Q: The target is the DUF5666 domain-containing protein from Lentzea, which may be one domain of a longer protein: MPKLLSLAAALLTTVALTTSPALAAEPATATADFQEALFSPVDGTLDFEETADGIKVVGKFQKGFASSSPDDYQLQVLDNTTVVVDFSKDFQKVAEITPPAVEEFEFTTKTKQKIADIRNEDVVIRQLVDVAAGIKVQAEIGRTKVVK
The starting binder is a minibinder of 77 residues: DEVTEEDLEYLERLVKKAAKAIKKSSSEKKEELLQSIASGKQLIYNIRKFGYSVSKEAFERFLKKFASLLEDFLKNQ

Here is the predicted structure of the unmutated complex.
Amino acid sequence: MPKLLSLAAALLTTVALTTSPALAAEPATATADFQEALFSPVDGTLDFEETADGIKVVGKFQKGFASSSPDDYQLQVLDNTTVVVDFSKDFQKVAEITPPAVEEFEFTTKTKQKIADIRNEDVVIRQLVDVAAGIKVQAEIGRTKVVK
Amino acid sequence: DEVTEEDLEYLERLVKKAAKAIKKSSSEKKEELLQSIASGKQLIYNIRKFGYSVSKEAFERFLKKFASLLEDFLKNQ
């Protein structure tokens, strides 16, 4: 019985020591919270996690998606006007849109960019809108900072 | 102090006038008006279809900006 008690004590002690926040090896993460406003109708969240091959994105939107066609949307991280990471194609592949909402989704975009490269940059959502016959524009429907 | 259907109909008339005017021209100076047309159409659609809540003050601020852009555009034709 002393060997079993010793193993149990060691496991509990090891777990407690290895769960110290300073030594935990956790993937880099970030979030973006879209809050509905007059010219930013998107309301919802994105969660980003760094992976070996890119960035994992988990998201859900309650409002702002007027078109049911995923192909109408762009989802990008911008530094001013420069695209840092383009999530659009992966979003379009998985998004299930019941206007005005998007069901919870998950994808991983292959990229060399890290969470540190997107932190404090804008994540922007645009929708393709018909403004006149033969003229379409990508209209911004949401913009927020990537934080943490 | 909510946005009424009469308010929406007025904005809709301005948006239609802007869309008609912009079809006649290819000027690159029109990007801001094009974006505003898109924003106006989305605003009208979201309020009517999804009951999007918009303050009268925010709506009037957009309407004033839109009307100004359209007026400037028409003067420079």
Where do the two meet?

A: Mostly along the binder's helix 2, which lies over target strand residues such as Val129, Val131, Ala132 and Val137. The ends of the site are target loops: Glu36 to Pro41, Gly64 to Ala66, and Pro99 with Pro100. Helix 1, helix 3 and the loop after helix 2 add contacts at the edges. None of these binders has been made or tested; the structures and the binding effects are all computed.

Q: The first mutant has three mutations: lysine in place of Gln35, serine in place of Ala38, and tyrosine in place of Ala58. What happens?

A: In helix 2, the Gln35 side chain hydrogen-bonds to the backbone of the target's Gln138, and Ala38 sits against Val129. Ala58, in helix 3, rests on Leu38. Together the mutations are predicted to impair binding severely, so the starting design remains the working design. The model finds no reliable placement for the mutant, so its new contacts can't be read. Serine's polar hydroxyl may suit greasy Val129 poorly, but the three effects can't be separated.

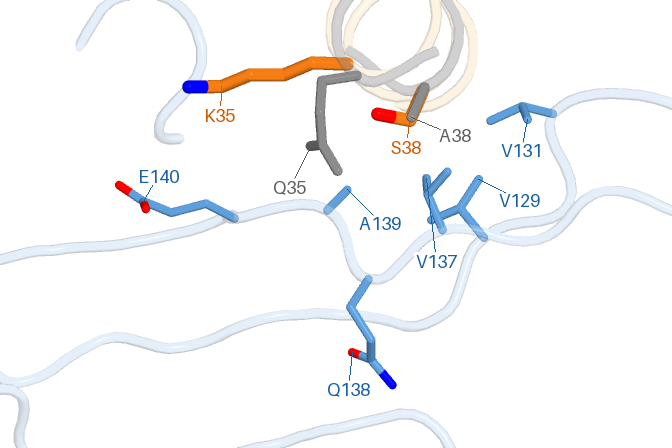
Serine in place of Ala38 and lysine in place of Gln35, near the target's Val129, Val137 and Gln138; old side chains are gray, new ones orange and target residues blue. In every panel, a dashed line is a polar contact in that particular model; some don't hold up in repeat predictions, and the text doesn't count them.

Q: Next, asparagine in place of Gln35 and isoleucine in place of Ser53, in the loop after helix 2?

A: Gln35 has its hydrogen bond to the Gln138 backbone, while Ser53 only grazes the target's Glu36. This pair is predicted to be harmless, and the working design is unchanged. Asn35 loses the hydrogen bond and just brushes Val137; Ile53 has no lasting contact. Presumably the bond from Gln35 adds little to the predicted binding.

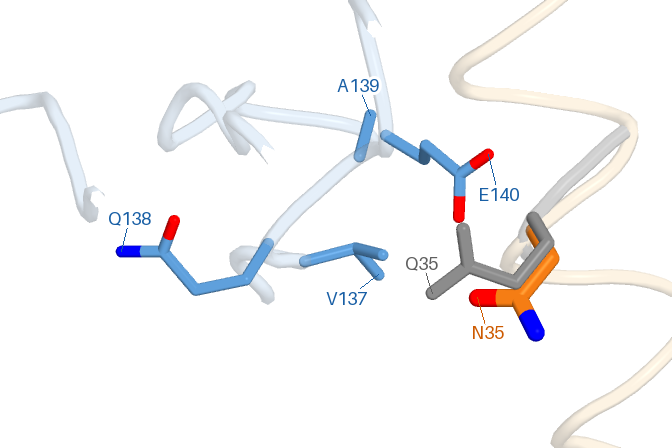
Asparagine in place of Gln35, near the target's Val137, Gln138 and Ala139.

Q: What about leucine at two positions, in place of Lys23 in helix 1 and Glu60 in helix 3?

A: Lys23 lies against the target's Ala132, and Glu60 has no steady contact with the target. This mutant is predicted to boost binding greatly and becomes the working design. Leu23 now touches both Ala132 and Ala133, and the binder's Leu43 picks up Phe39. A greasy side chain probably suits those alanines better than a charged one. Leu60 still touches nothing on the target, so the contacts don't show what it contributes.

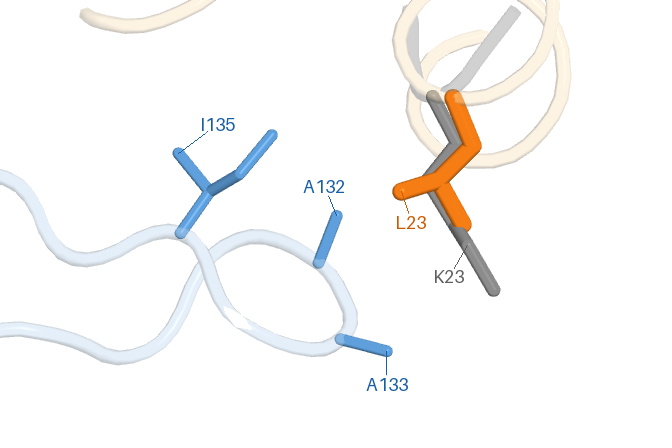
Leucine in place of Lys23, near the target's Ala132, Ala133 and Ile135.

Q: Then aspartate in place of Gln35, with leucine in place of Lys41, also in helix 2?

A: In the working design Gln35 makes only light contact with Val137, Gln138 and Ala139. The Lys41 side chain hydrogen-bonds to the backbone of the target's Asp130. The double mutant is expected to hurt binding badly, and it is dropped. Its pose is too uncertain to show new contacts. Leucine cannot form the hydrogen bond that lysine makes, which may be part of the cause, though Asp35 could share the blame.

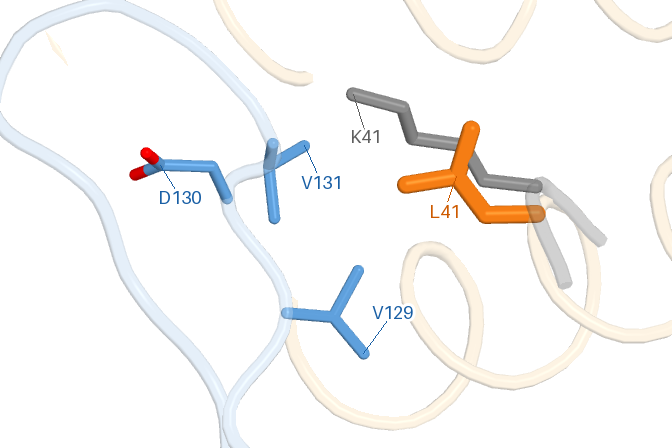
Leucine in place of Lys41, near the target's Val129, Asp130 and Val131.

Q: Suppose phenylalanine takes the place of both Lys41 and Tyr45, and leucine that of Ala58?

A: Lys41 holds the Asp130 backbone, Tyr45 lies on the target's Ala66, and Ala58 rests on Leu38. Binding is predicted to diminish sharply, so the working design stands. Again the model gives no trustworthy placement. Phenylalanine, like leucine, has no group to replace lysine's hydrogen bond. That is a likely factor, but this mutant doesn't isolate it.

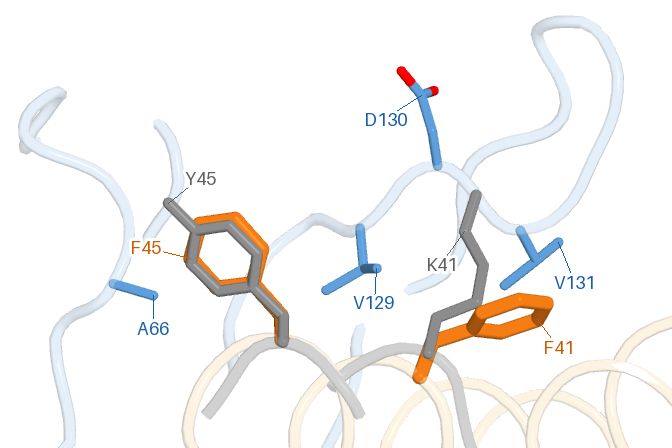
Phenylalanine in place of Lys41 and Tyr45, near the target's Ala66, Asp130 and Val131.

Q: And proline in place of Leu34, in helix 2, with phenylalanine in place of Ala58?

A: Leu34 lightly touches the target's Val131, Ile135 and Val137; Ala58 is on Leu38. The pair is predicted to be very harmful, and the working design stays. Pro34 still brushes Val131 and Val137, and Phe58 still meets Leu38, but Leu43 loses Phe39 and Val54 loses Leu38. Proline tends to disrupt a helix, which could explain losses away from the mutated positions.

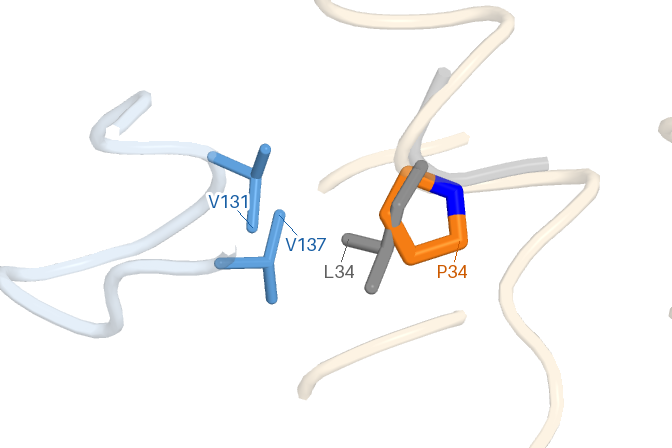
Proline in place of Leu34, near the target's Val131 and Val137, with the old binder laid onto the new pose.

Q: How does phenylalanine in place of Lys41 fare alongside arginine in place of Tyr52, in the loop?

A: Lys41 has its bond to the Asp130 backbone. Tyr52 is busy too: it touches Glu36, Ala37, Leu38 and Pro41, and its side chain hydrogen-bonds to the backbone of Ala37 and Leu38. The mutant is predicted to impair binding heavily, leaving the working design as it was. No confident pose emerges to show what replaces those contacts. The lost lysine bond is again a plausible cause, but losing Tyr52 may matter as well.

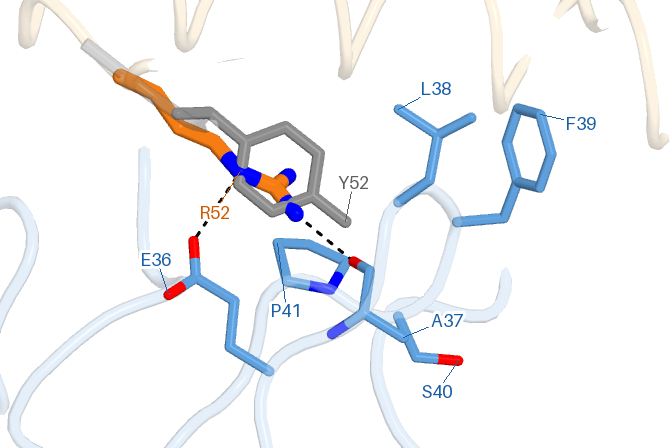
Arginine in place of Tyr52, near the target's Glu36, Ala37, Leu38 and Pro41.

Q: What do leucine in place of Ile22, in helix 1, and histidine in place of Phe50, late in helix 2, do?

A: Ile22 only skims the target's Ile135, while Phe50 covers Ala66, Pro99 and Pro100. Together the mutations are expected to hurt a great deal, and the working design is kept. The mutant's placement is unclear. Histidine is more polar than phenylalanine, so it may be a poorer partner for the alanine and prolines. The swap at position 22 is much milder chemically, but it isn't tested alone.

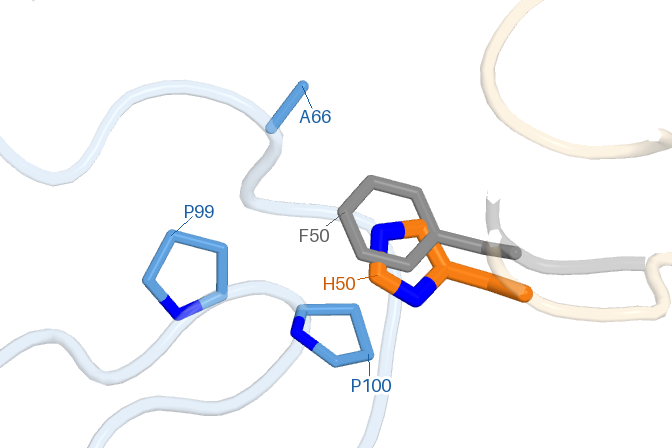
Histidine in place of Phe50, near the target's Ala66, Pro99 and Pro100.

Q: Now asparagine in place of Ser39 and leucine in place of Gln42, both in helix 2?

A: Ser39 lies against the target's Phe39. Gln42 hydrogen-bonds to Gln127 and also touches Val129. This mutant is predicted to improve binding clearly, and it becomes the working design. Asn39 keeps Phe39, and Leu42 keeps Val129 but gives up the bond to Gln127. Greasy leucine against valine may more than repay that loss, although Asn39 could also be helping.

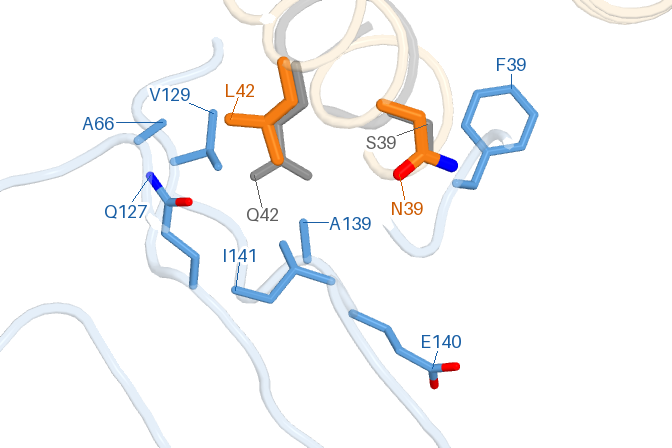
Leucine in place of Gln42 and asparagine in place of Ser39, near the target's Phe39, Gln127 and Val129.

Q: What if proline takes the place of Leu23, and phenylalanine that of Leu34?

A: Leu23 sits on the target's Ala132, and Leu34 on Val137. The pair is predicted to diminish binding severely, so the working design carries on. Pro23 loses its steady contact with the target. Phe34 reaches Val131, Ile135 and Val137, yet the binder's Ala38 loses Val137. Proline's poor fit within a helix is a likely problem; whether Phe34 does any harm can't be told from this pair.

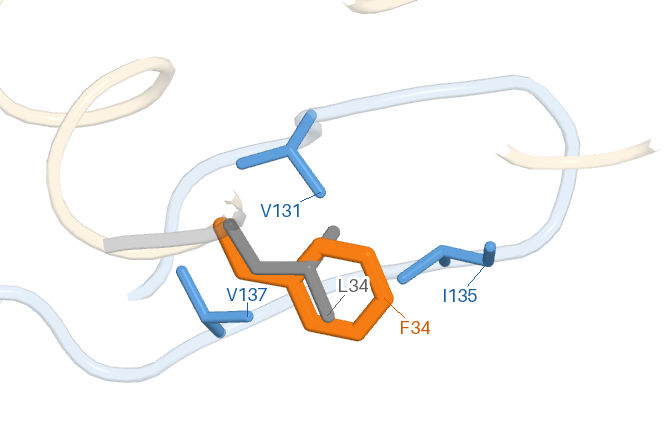
Phenylalanine in place of Leu34, near the target's Val131, Ile135 and Val137.

Q: Next come methionine in place of Leu34, histidine in place of Asn46, in helix 2, and methionine in place of Tyr52?

A: Leu34 touches Val137, and Asn46 barely meets the target's Pro41 and Ala66. Tyr52 touches Glu36 and Pro41, and its side chain hydrogen-bonds to the backbone of Pro41 and Gly64. The triple mutant is predicted to be helpful, by a clear margin, and is the new working design. Met34 spans Val131 and Val137, and His46 settles on Pro41, Gly64 and Ala66. Met52 keeps only Glu36. The binder's Ala19 gains Ala132, while Ala38 loses Val137. Histidine's larger side chain probably accounts for the fuller contact at 46, but the gain can't be assigned to one mutation.

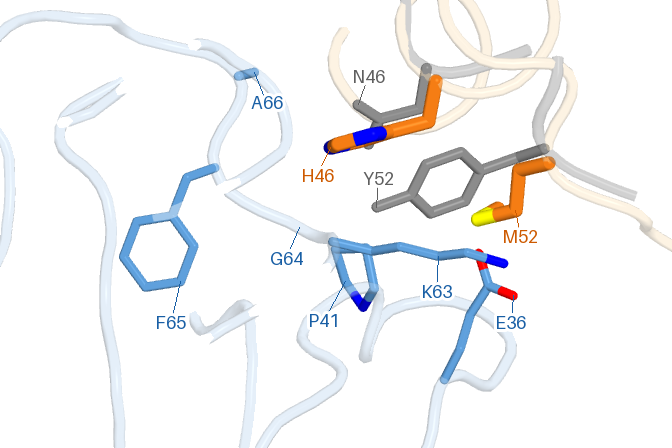
Methionine in place of Tyr52 and histidine in place of Asn46, near the target's Glu36, Pro41, Gly64 and Ala66.

Q: Consider glutamate in place of Ala38 and Val54, with glutamine back in place of Leu42?

A: Ala38 and Leu42 both lie on the target's Val129, and Val54, in the loop, lies on Leu38. This mutant is predicted to be severely harmful, and the working design is untouched. It has no dependable pose. All three mutations put polar or charged groups where greasy ones met greasy target residues, which probably costs binding, though the shares are unknown.

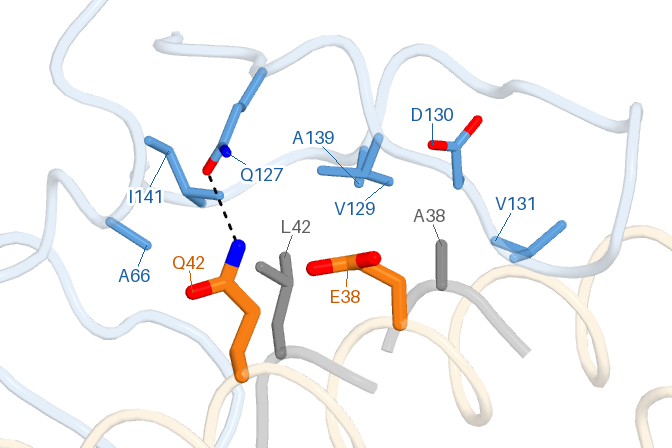
Glutamine in place of Leu42 and glutamate in place of Ala38, near the target's Gln127, Val129 and Ala139.

Q: And lysine in place of Tyr45, with tyrosine restored in place of Met52?

A: Tyr45 rests on Ala66, and Met52 on Glu36. The predicted effect is neutral, so the working design doesn't change. Lys45 keeps Ala66 and adds a side-chain hydrogen bond to its backbone. Tyr52 recovers Leu38 and Pro41 and bonds to the backbone of Ala37 and Leu38. These extra contacts bring no predicted gain, and the contacts don't explain why.

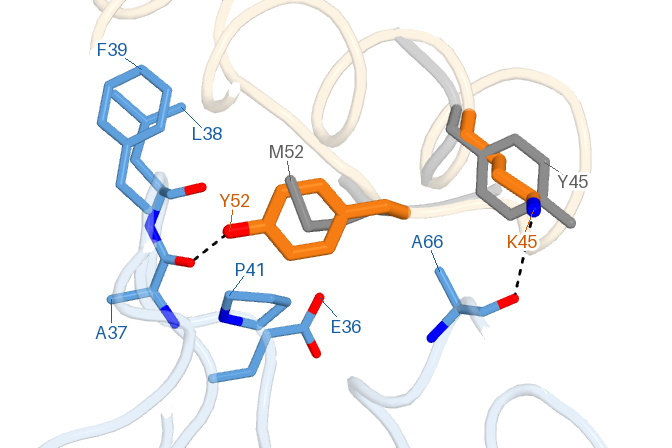
Tyrosine in place of Met52 and lysine in place of Tyr45, near the target's Glu36, Leu38, Pro41 and Ala66.

Q: What follows from threonine in place of Ile22 and phenylalanine in place of Leu42?

A: Ile22 grazes Ile135, and Leu42 sits on Val129. Binding is predicted to suffer greatly, and the working design holds. Thr22 merely brushes Ala132 and Ile135. Phe42 touches more than leucine did: Gln127, Val129, Ala139 and Ile141. Yet Gln35 loses its bond to Gln138, and His46 loses Gly64 and Ala66. The bulkier ring may be displacing its neighbors.

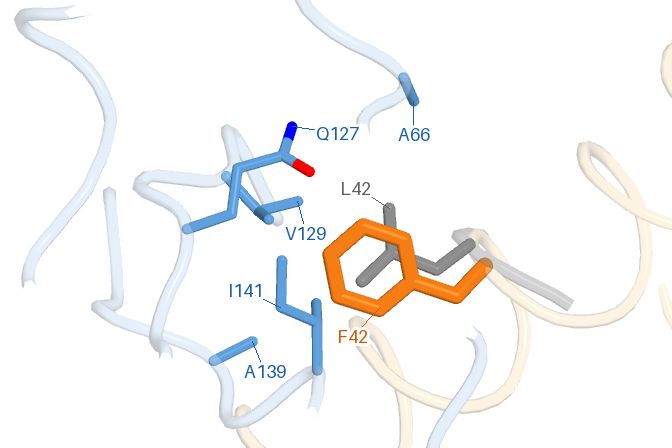
Phenylalanine in place of Leu42, near the target's Gln127, Val129, Ala139 and Ile141.

Q: How about glutamate in place of Gln35 and tyrosine in place of Phe50?

A: Gln35 bonds to the Gln138 backbone, and Phe50 lies on Pro99 and Pro100. The pair is predicted to be harmless, no better and no worse, so the working design remains. Glu35 has no steady contact. Tyr50 keeps both prolines and hydrogen-bonds to the Pro99 backbone; elsewhere, Tyr45 gains a bond to the Ala66 backbone and Met52 gains Pro41. Tyrosine keeps the aromatic ring, which may be why position 50 tolerates it.

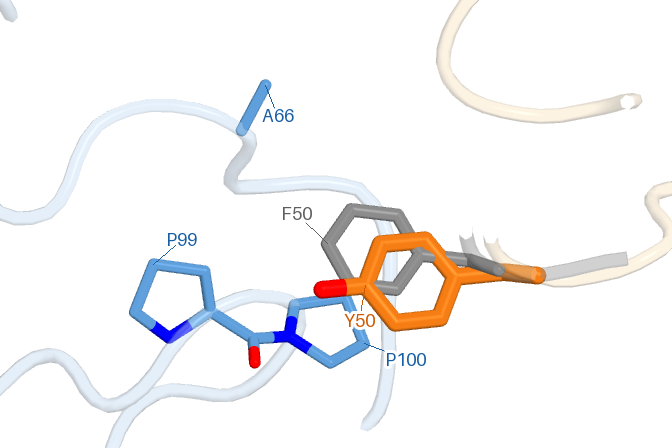
Tyrosine in place of Phe50, near the target's Ala66, Pro99 and Pro100.

Q: And glutamate in place of Ala58 with tyrosine in place of Phe62, both in helix 3?

A: Ala58 barely meets Leu38, and Phe62 lies on the target's Phe39. Predicted binding is essentially level, and the working design is retained. Glu58 still only grazes Leu38, and Tyr62 still covers Phe39. With an aromatic ring kept at 62 and the contacts unchanged, a flat result seems reasonable.

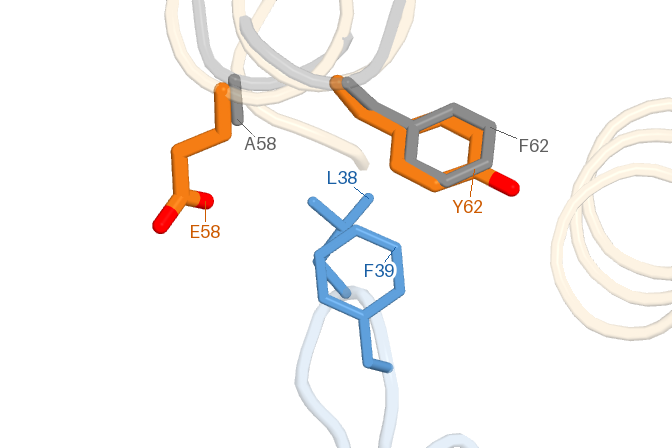
Tyrosine in place of Phe62 and glutamate in place of Ala58, near the target's Leu38 and Phe39.

Q: Which design ends up best?

A: The one carrying Leu23, Met34, Asn39, Leu42, His46, Met52 and Leu60, which is predicted to bind far better than the start: DEVTEEDLEYLERLVKKAAKAILKSSSEKKEELMQSIANGKLLIYHIRKFGMSVSKEAFLRFLKKFASLLEDFLKNQ

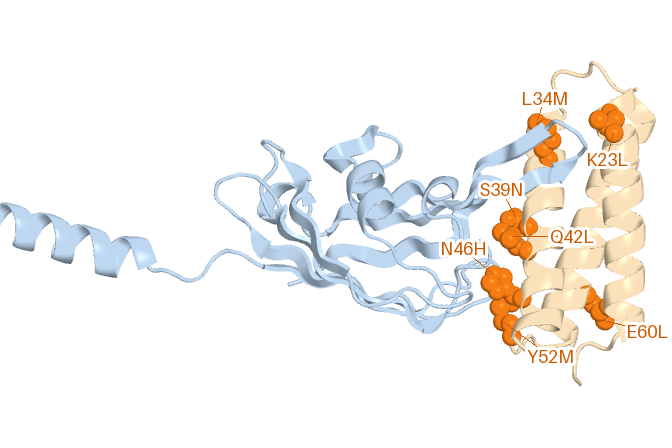
The whole final complex, with the target pale blue, the binder pale orange and the side chains that differ from the start as orange spheres.

Q: So what does this target want from a binder?

A: The predictions favor a greasy helix 2 over the strands, with polar groups in a few chosen places. Position 42 does best with leucine on Val129; glutamine and phenylalanine there both appear in harmful mutants. Position 38 favors small alanine, since serine and glutamate both come with heavy losses. Position 34 accepts leucine or methionine against Val131 and Val137. In helix 1, leucine at 23 suits Ala132 and Ala133.

Lys41 looks most worth keeping: every mutant that replaces it with a greasy residue is predicted to bind far worse, though always with other mutations present. Gln35 seems less critical, as asparagine and glutamate are tolerated in its place.

At the edges, an aromatic ring is favored at 50 for the prolines and at 62 for Phe39, with phenylalanine or tyrosine serving equally. Histidine at 46 reaches Pro41, Gly64 and Ala66. Position 52 takes methionine or tyrosine, while arginine appears only in a harmful mutant.

What to avoid is proline within helices 1 and 2, and charge against Val129 or Leu38 at positions 38 and 54. Large greasy residues at 58 are also suspect, but they never appear without other mutations that could be at fault.